# Side-chain recognition of a DUF29 protein by a minibinder

The starting design is a 66-residue helical minibinder that lays its first two helices against a DUF29 domain-containing protein from Aurantimonas. All structures and binding effects described here are inferred by computation, not observed in experiments.

Target sequence: MSDNTVPDRTAHASDFFAWSQDQARLLRRLPGLCPDLPHALDLENVAEEIEDLGRAELAALESQIRNIFVHLIKACSDPASRAIPHWRTEATIFHAELVQRFFPSLRQRIDLQQTWRLALRIAHAALREHGREIGADMPADCPFRLDELVAEDFDFDQAAARLAIQRNADRTS

Starting design: MDFDEDDFDFDQFDDPRGRAVARILFRLARHAPENPVLAAAVRSIARDYGHFDSDAFRRILRAFRR

Computed backbone of the complex, before any changes:
């Protein structure tokens, strides 16, 4: 009784990803509850479509995180770049979008390590277009926790400084 | 008059999420008059989505009143 009486209300109230997954589950159960459903109605296809809406929200969040990472890596790798104020402004915009879209159910779904590795490849390509390379001691694995990235007080310069400190620690350790 | 999904302008919704939900609701709603369980599901999805974008939902409801 108790697990059926109180579904995850926090996932329903403000969390579009959890809502979309729940609707897909409900739609998939309808044929068992109502055998007279029209055969022209493809409920499995509808359920897949609504699940995909939730996945699109996840992908948008991962894209914002990736874009922040790309700018951090570029700023750390080319600290004399005149583009750093522009990268800071863009990262602020990406962070605002991230905070606006983030919901608790996404915490366990975001692949932060894959997002970091993709950002490394993108930043490398962008730096090479201007004759630069990624800094030699850039971490291969993501050095940030998700909680600090989604915090409202996230700061680009502090994050870049922490990334530079980790590079120096690797060199001295 | 039956509502033709192909004549409905889904591009009136500014965001891709609202357009997609509208398409899902129209696909389900065409069968709702003949199936009370499906009609309840349509109403539930639509009502819950109205918490995310109530203006888009009101536009969808008006389309079903023809």
């Amino acid at each position: 009784m108790s697990d059926n009486t109180v579904p995850d209300r926090t996932a329903h109230a403000s969390d579009f990803f959890a809502w979309s997954q729940d609707q897909a589950r409900l739609l998939r159960r309808l044929p068992g509850l109502c055998p007279d459903l029209p055969h022209a109605l493809d409920l499995e296809n509808v359920a897949e479509e609504i699940e995909d809406l939730g996945r699109a929200e996840l992908a948008a969040l991962e894209s914002q995180i990736r874009n922040i990472f790309v700018h951090l890596i570029k700023a750390c790798s080319d600290p004399a770049s005149r583009a750093i104020p522009h990268w800071r402004t863009e990262a602020t915009i990406f962070h605002a979008e991230l905070v606006q879209r983030f919901f608790p159910s996404l915490r366990q779904r975001i692949d932060l390590q894959q997002t970091w590795r993709l950002a490394l490849r993108i930043a490398h390509a962008a730096l090479r277009e201007h004759g630069r390379e990624i800094g030699a001691d850039m971490p291969a694995d993501c050095p940030f926790r998700l909680d600090e990235l989604v915090a409202e007080d996230f700061d680009f310069d502090q994050a870049a400084a922490r990334l530079a400190i980790q590079r120096n620690a690797d060199r001295t350790s | 008059m039956d509502f033709d999904e192909d004549d409905f302008d889904f591009d009136q919704f500014d965001d891709p999420r609202g357009r997609a939900v509208a398409r899902i609701l129209f696909r389900l709603a065409r069968h709702a008059p003949e199936n009370p369980v499906l009609a309840a599901a349509v109403r539930s999805i639509a009502r819950d989505y109205g918490h995310f974008d109530s203006d888009a939902f009101r536009r969808i409801l008006r389309a079903f009143r023809r």

Binder helix 1 runs along the target's Leu41, Val46, Ile50 and Leu53, with salt bridges from binder Arg17 to target Glu57 and from binder Arg27 to target Glu49. Helix 2 covers the target's Phe16, Trp19 and Leu37. Substitutions always refer to the binder. Each trial modifies the best design so far, called the reference.

1. Ala20Val/Arg27Ala/Leu28Ile/Ala41Ser alters residues that meet, respectively, the target's Leu53; Asn45 and Glu49; Leu27, Leu41 and Val46; and, faintly, Leu30. The variant is predicted to bind far more weakly than the reference. No reliable pose emerges. Losing a salt bridge and crowding the helix with β-branched side chains are both possible causes.

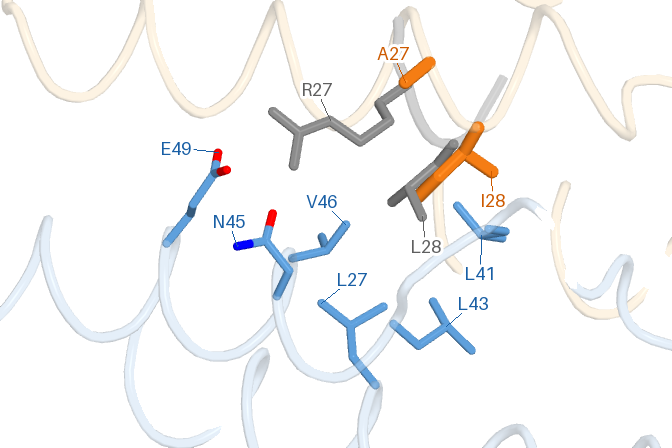
Leu28Ile and Arg27Ala are overlaid on the reference pose, with old side chains gray, new ones orange, and target residues, including Leu41, Asn45, Val46 and Glu49, blue. Dashes in these pictures mark polar contacts in a single prediction; some don't hold up in repeat predictions, and the text doesn't count them.

2. Ala20Phe/Ala41Leu enlarges two alanines, one against target Leu53 and one grazing target Leu30. Per the model, this probably impairs recognition severely. The binding mode becomes uncertain, suggesting that at least one site lacks room for the added bulk.

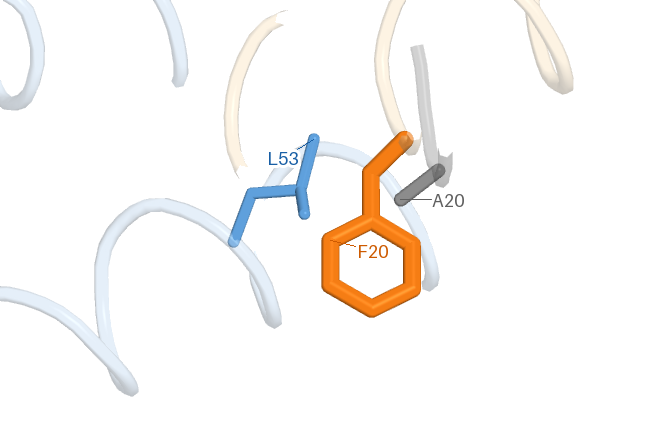
Ala20Phe is shown beside target Leu53.

3. In Gly18Ala/Arg27Lys/His31Phe/Asn35Trp, the glycine has no steady target contact, the arginine binds target Asn45 and Glu49, the histidine meets Pro38 and Leu41, and the asparagine skims Cys34, Asp36 and Leu37. With these substitutions, predicted binding goes up, and the variant becomes the reference. Lys27 keeps the salt bridge and lies against target Val46, while Phe31 adds target Ala40. Trp35 rests on target Leu37 and Pro38 and hydrogen-bonds to the Asp36 backbone. Fuller coverage of this loop may help, as may helix stabilization by Ala18, but their shares cannot be separated.

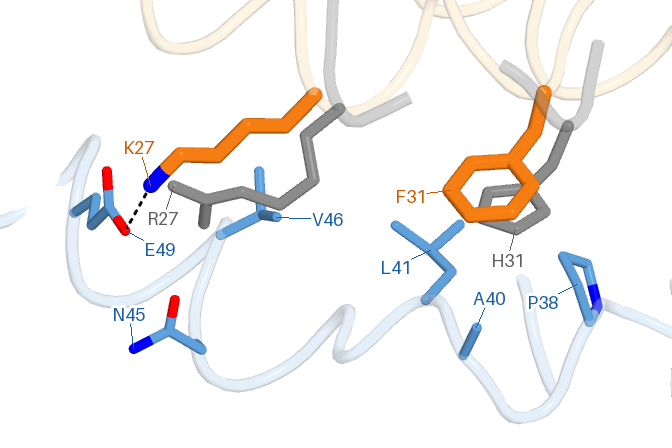
Arg27Lys and His31Phe are shown with target Pro38, Ala40, Leu41, Val46 and Glu49.

4. Phe31Tyr/Arg43Glu adds a hydroxyl to the ring on target Pro38, Ala40 and Leu41, and reverses a charge away from the interface. The computed verdict is no change, so the reference stands. Tyr31 loses Ala40 but keeps the other two partners, which apparently suffice.

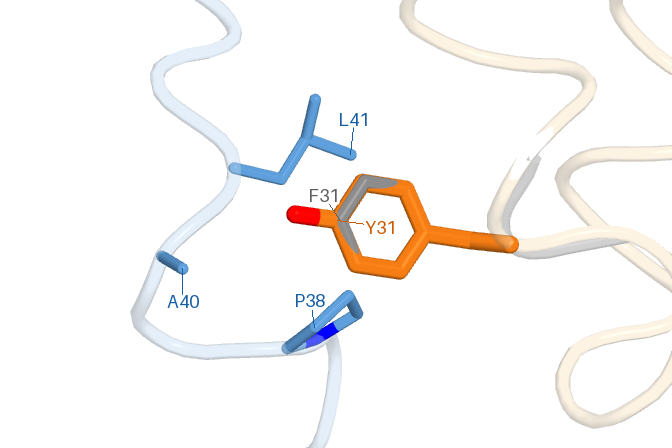
Phe31Tyr is shown with target Pro38, Ala40 and Leu41.

5. Arg17Tyr/Leu38Met/Ile45Val/Tyr49Leu changes the arginine at target Phe16 and Glu57, the leucine on Leu37 and Leu41, the isoleucine on Trp19, Gln23 and Leu27, and the tyrosine on Phe16 and Trp19. Much weaker binding is expected, and the complex cannot be modelled with confidence. Removing a salt bridge while shrinking two side chains around target Trp19 may loosen both helices.

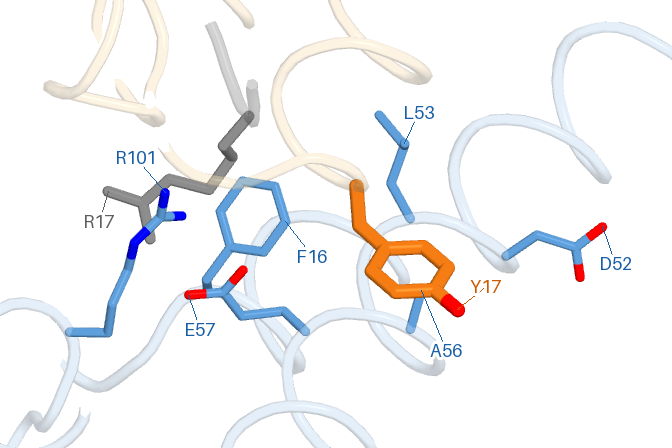
Arg17Tyr is overlaid on the reference pose near target Phe16, Glu57 and Arg101.

6. Ile24His/Arg43His replaces an isoleucine seated on target Glu49, Ile50 and Leu53, and an arginine with no steady partner. The model points to sharply impaired recognition, with no dependable placement. Since position 43 already tolerated glutamate, the likelier cause is a polar ring in the isoleucine's largely nonpolar seat.

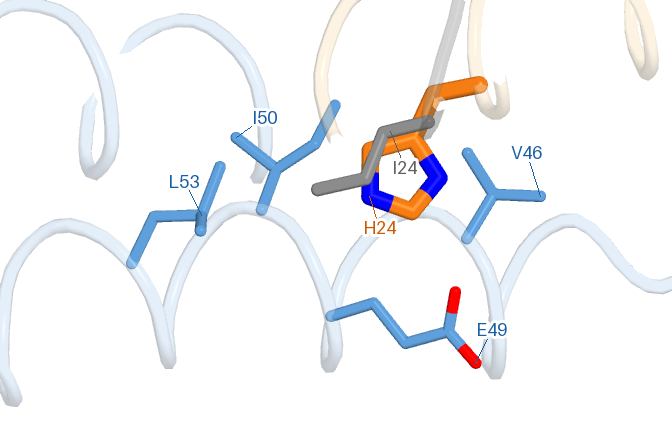
Ile24His is shown with target Val46, Glu49, Ile50 and Leu53.

7. Phe31His/Trp35His/Val37Ile/Ser54Gln changes both rings on the target's Asp36–Leu41 loop, a valine on target Cys34, and a serine outside the interface. Predicted binding goes down. Ile37 gains target Leu30 and Leu33, but His31 loses Ala40 and His35 loses the backbone hydrogen bond. Binder Ile24 and Lys27 also give up some packing, so helix 1 may sit less snugly.

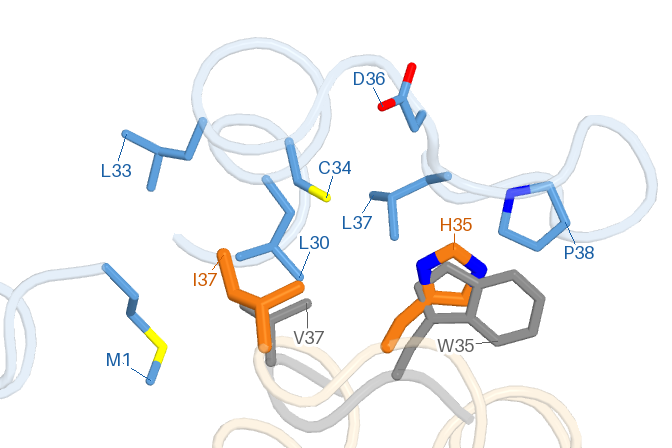
Val37Ile and Trp35His are shown with target Leu30, Leu33, Cys34, Asp36, Leu37 and Pro38.

8. Phe31His/Glu34Lys/Trp35Asn/Phe52Tyr changes the same two rings, a glutamate lacking steady contact, and the phenylalanine on target Asp15, Phe16 and Trp19. The prediction is a large loss. No trustworthy pose is available to explain it, although a hydroxyl could be hard to bury at position 52.

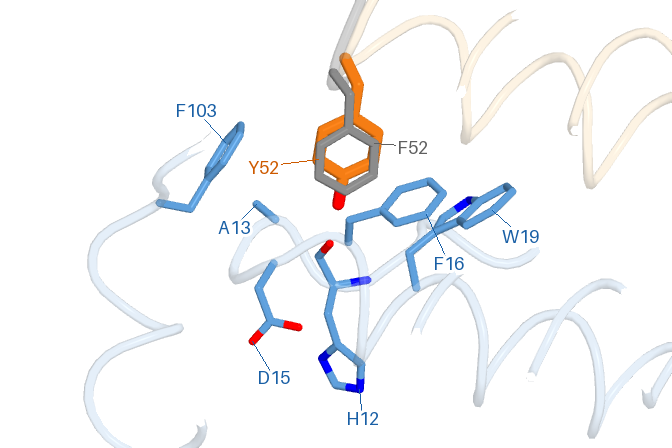
Phe52Tyr is overlaid on the reference pose near target Asp15, Phe16 and Trp19.

9. Ala20Gly/Val21Met alters neighbors that touch target Leu53 and the target's Phe16–Trp19 pair, respectively. The variant is predicted to bind more strongly, and it becomes the reference. Gly20 only brushes Leu53, while Met21 reaches Phe16, Trp19, Ile50 and Leu53. Binder His51 also gains target Ala13, though binder Ile45 leaves Gln23. The flexible methionine plausibly joins two hydrophobic patches, with glycine perhaps making room.

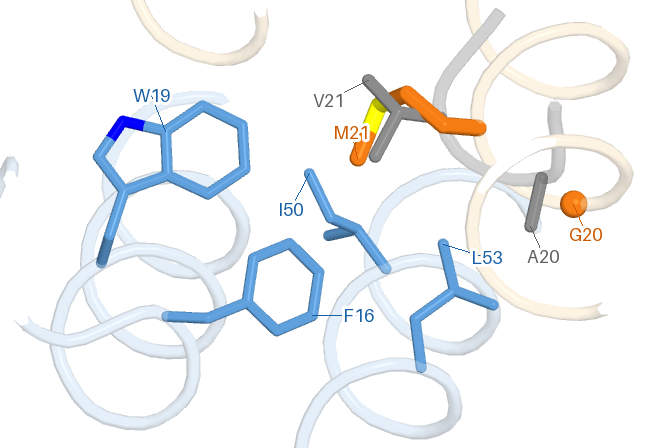
Val21Met and Ala20Gly are shown with target Phe16, Trp19, Ile50 and Leu53.

10. Lys27Arg/Phe31His/Trp35Asn/Phe57Tyr changes the lysine now at target Asn45, Val46 and Glu49, both loop-binding rings, and a phenylalanine outside the interface. Per the model, recognition probably remains intact, and the reference is retained. Packing on the target loop thins, but Arg27 holds Asn45 and Glu49. Either basic residue seems adequate here.

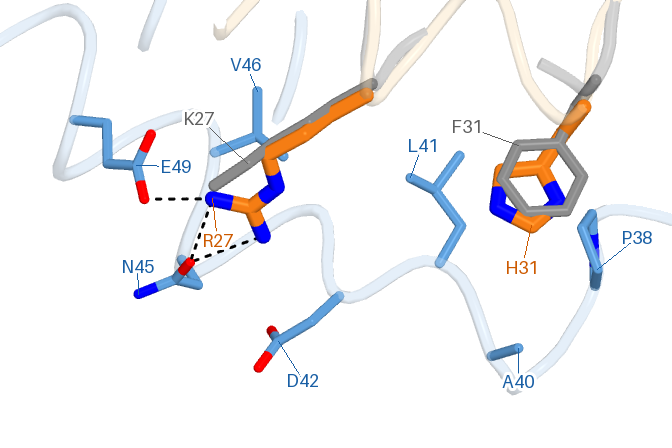
Lys27Arg and Phe31His are shown with target Pro38, Leu41, Asn45 and Glu49.

11. Arg17Leu/Ile24Arg removes the arginine paired with target Glu57 and puts another in place of the isoleucine on target Glu49, Ile50 and Leu53. Modelled binding drops steeply, and no convincing arrangement is found. Both the missing ion pair and a charge among nonpolar residues could contribute.

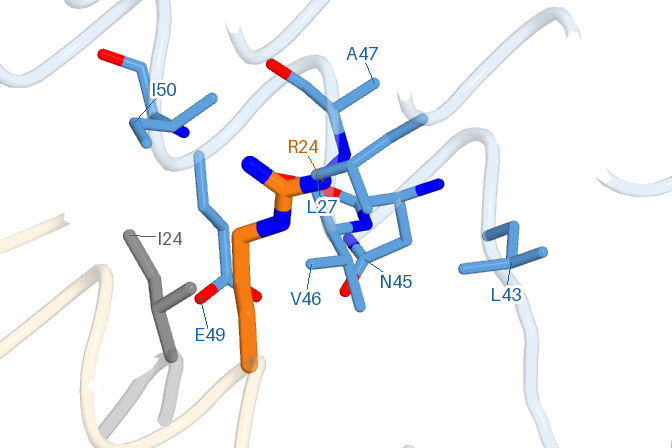
Ile24Arg is overlaid on the reference pose near target Val46, Glu49 and Ile50.

12. Arg17Trp/Trp35Arg exchanges the side chain at target Phe16 and Glu57 with the one at target Asp36, Leu37 and Pro38. The computed result is a large loss. Trp17 contacts Phe16 and Ala56 and hydrogen-bonds to Glu57, while Arg35 keeps the backbone bond but loses Leu37. A neutral hydrogen bond may be a poor replacement for the salt bridge, though the contacts hardly explain so large a decline.

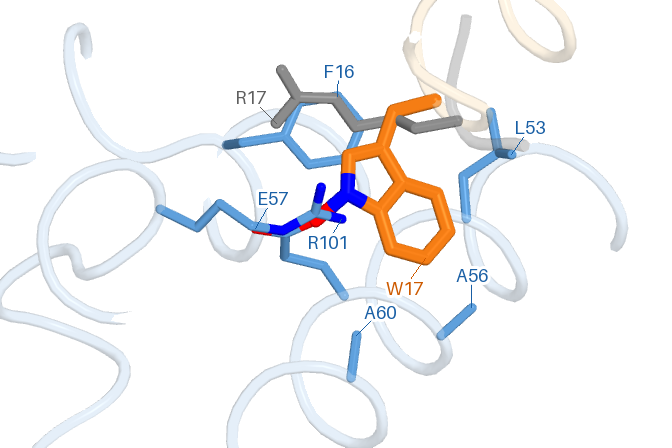
Arg17Trp is shown with target Phe16, Ala56, Glu57 and Arg101.

13. Trp35Ser/Val37Lys/Asp48His/Phe52Met replaces the tryptophan on the target loop, the valine on target Cys34, the aspartate now bonded to target Arg9 and Trp19, and the phenylalanine spanning target Ala13–Phe16 and Trp19. Far weaker binding is expected, with the pose unresolved. Disturbing both ends of helix 2 together may be too costly.

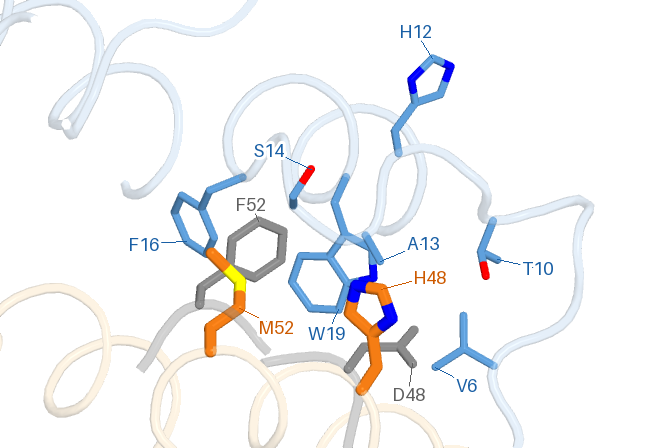
Phe52Met and Asp48His are shown with target Ala13, Ser14, Phe16 and Trp19.

14. Arg17Asp/Leu38Tyr/Asp48Ile/Phe52Tyr changes the partners of target Glu57 and Arg9, the leucine on target Leu37, Pro38 and Leu41, and the phenylalanine beside target Phe16. Recognition is predicted to suffer badly, and the model settles on no firm pose. Two salt bridges are forfeited, and Asp17 would probably repel target Glu57.

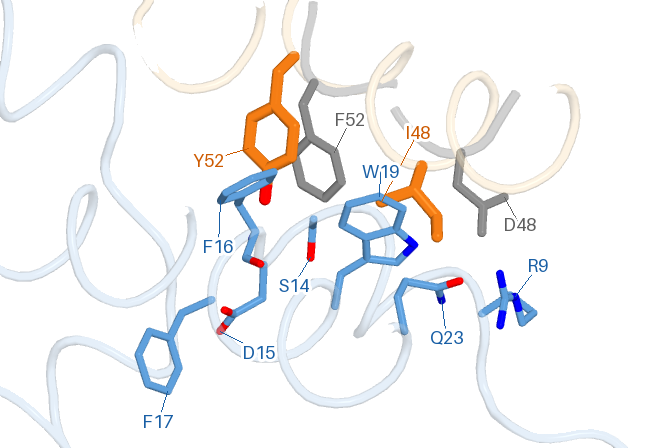
Phe52Tyr and Asp48Ile are overlaid on the reference pose near target Arg9, Phe16 and Trp19.

15. Arg17Tyr/Trp35Phe replaces the arginine bridging to target Glu57, close to target Arg101, and the tryptophan bonded to the target's Asp36 backbone. Predicted binding goes down. Tyr17 hydrogen-bonds to target Ala56, Glu57 and Arg101, yet both it and binder Met21 leave Phe16. Phe35 keeps its packing without the hydrogen bond. The new polar contacts apparently fail to repay these losses.

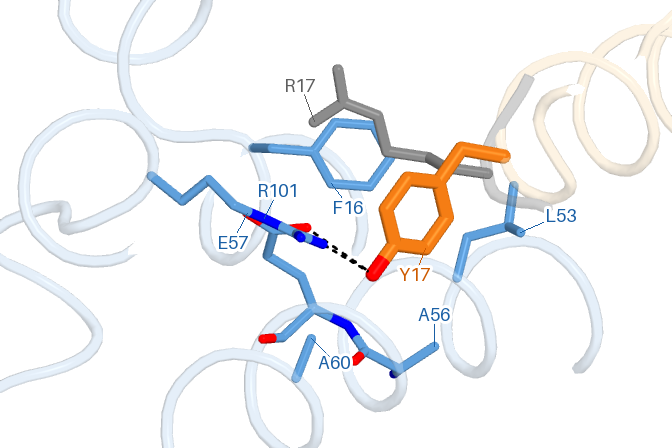
Arg17Tyr is shown with target Phe16, Ala56, Glu57 and Arg101.

16. Lys27Tyr/Asp48Leu neutralizes the residues paired with target Glu49 and Arg9. The model calls this a large loss. Tyr27 turns to the backbone of target Ala40 and Asp42 and rests on Leu41 and Val46, while Leu48 merely lies against Trp19. The loss of both salt bridges is a likely reason, along with thinner packing by binder Met21, Leu28 and Leu38.

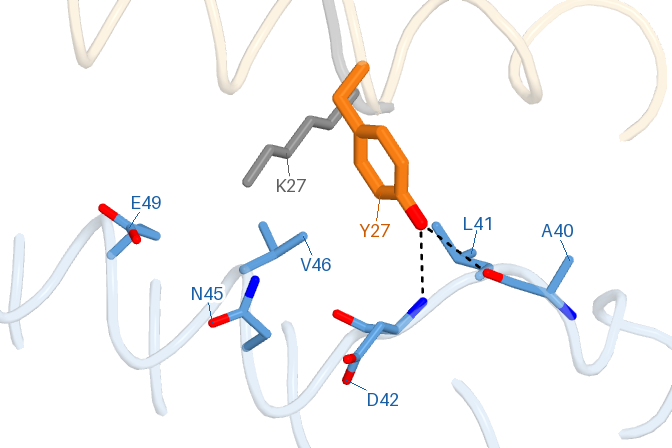
Lys27Tyr is shown with target Ala40, Leu41, Asp42, Val46 and Glu49.

17. Phe31His/Trp35Asn restores the starting residues in place of the rings on target Asp36, Leu37, Pro38, Ala40 and Leu41. The variant is expected to bind on par with the reference, which stays. His31 keeps Pro38 and Leu41, while Asn35 only grazes the loop. The larger rings thus seem dispensable in this background, which casts suspicion on Glu34Lys or Phe52Tyr in trial 8, although that trial used an earlier reference.

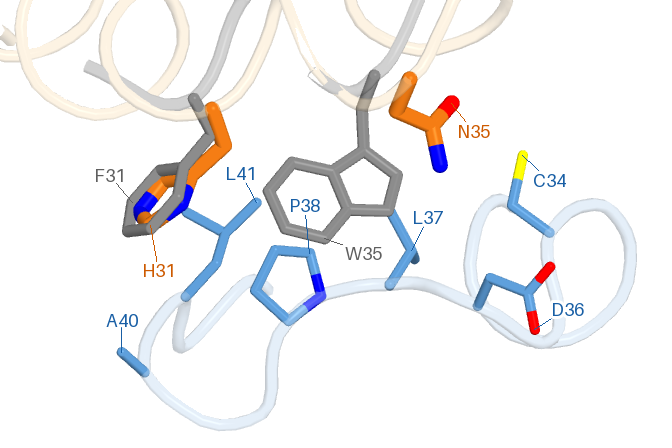
Phe31His and Trp35Asn are shown with target Asp36, Leu37, Pro38, Ala40 and Leu41.

The best design is that of trial 9, carrying Gly18Ala/Ala20Gly/Val21Met/Arg27Lys/His31Phe/Asn35Trp. Its interface is modelled with confidence, and its predicted binding is far better than that of the starting design.

Final design: MDFDEDDFDFDQFDDPRARGMARILFKLARFAPEWPVLAAAVRSIARDYGHFDSDAFRRILRAFRR

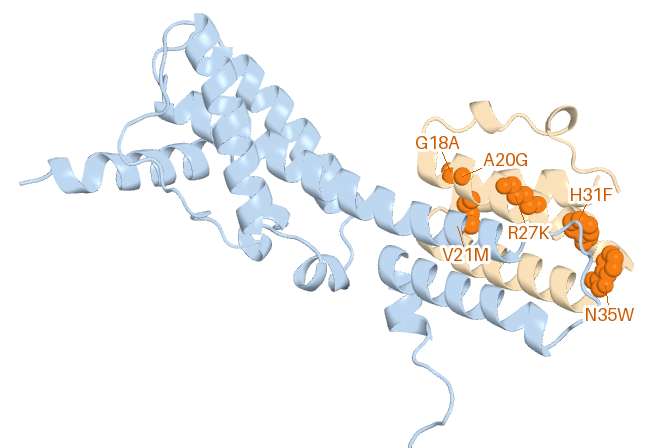
The final complex shows the target in pale blue, the binder in pale orange, and side chains that differ from the start as orange spheres.

The predictions favor a continuous hydrophobic surface over the target's Phe16, Trp19, Ile50 and Leu53. The binder supplies it with methionine at 21 beside a very small residue at 20, isoleucine at 24 and 45, and aromatic rings at 49 and 52. Its Leu28 and Leu38 extend the surface toward target Leu41. Around this core, the predictions favor complementary charges: binder Arg17 for target Glu57, lysine or arginine at 27 for target Glu49, and binder Asp48 for target Arg9. Binder positions 31 and 35 are more permissive, accepting either the phenylalanine–tryptophan or the histidine–asparagine pair.

The changes to avoid appear to be bulk at binder position 20, polar or charged residues at 24, replacement of Phe52, and trading salt bridges for neutral contacts. Each was tested only alongside other substitutions, so these cautions remain inferences.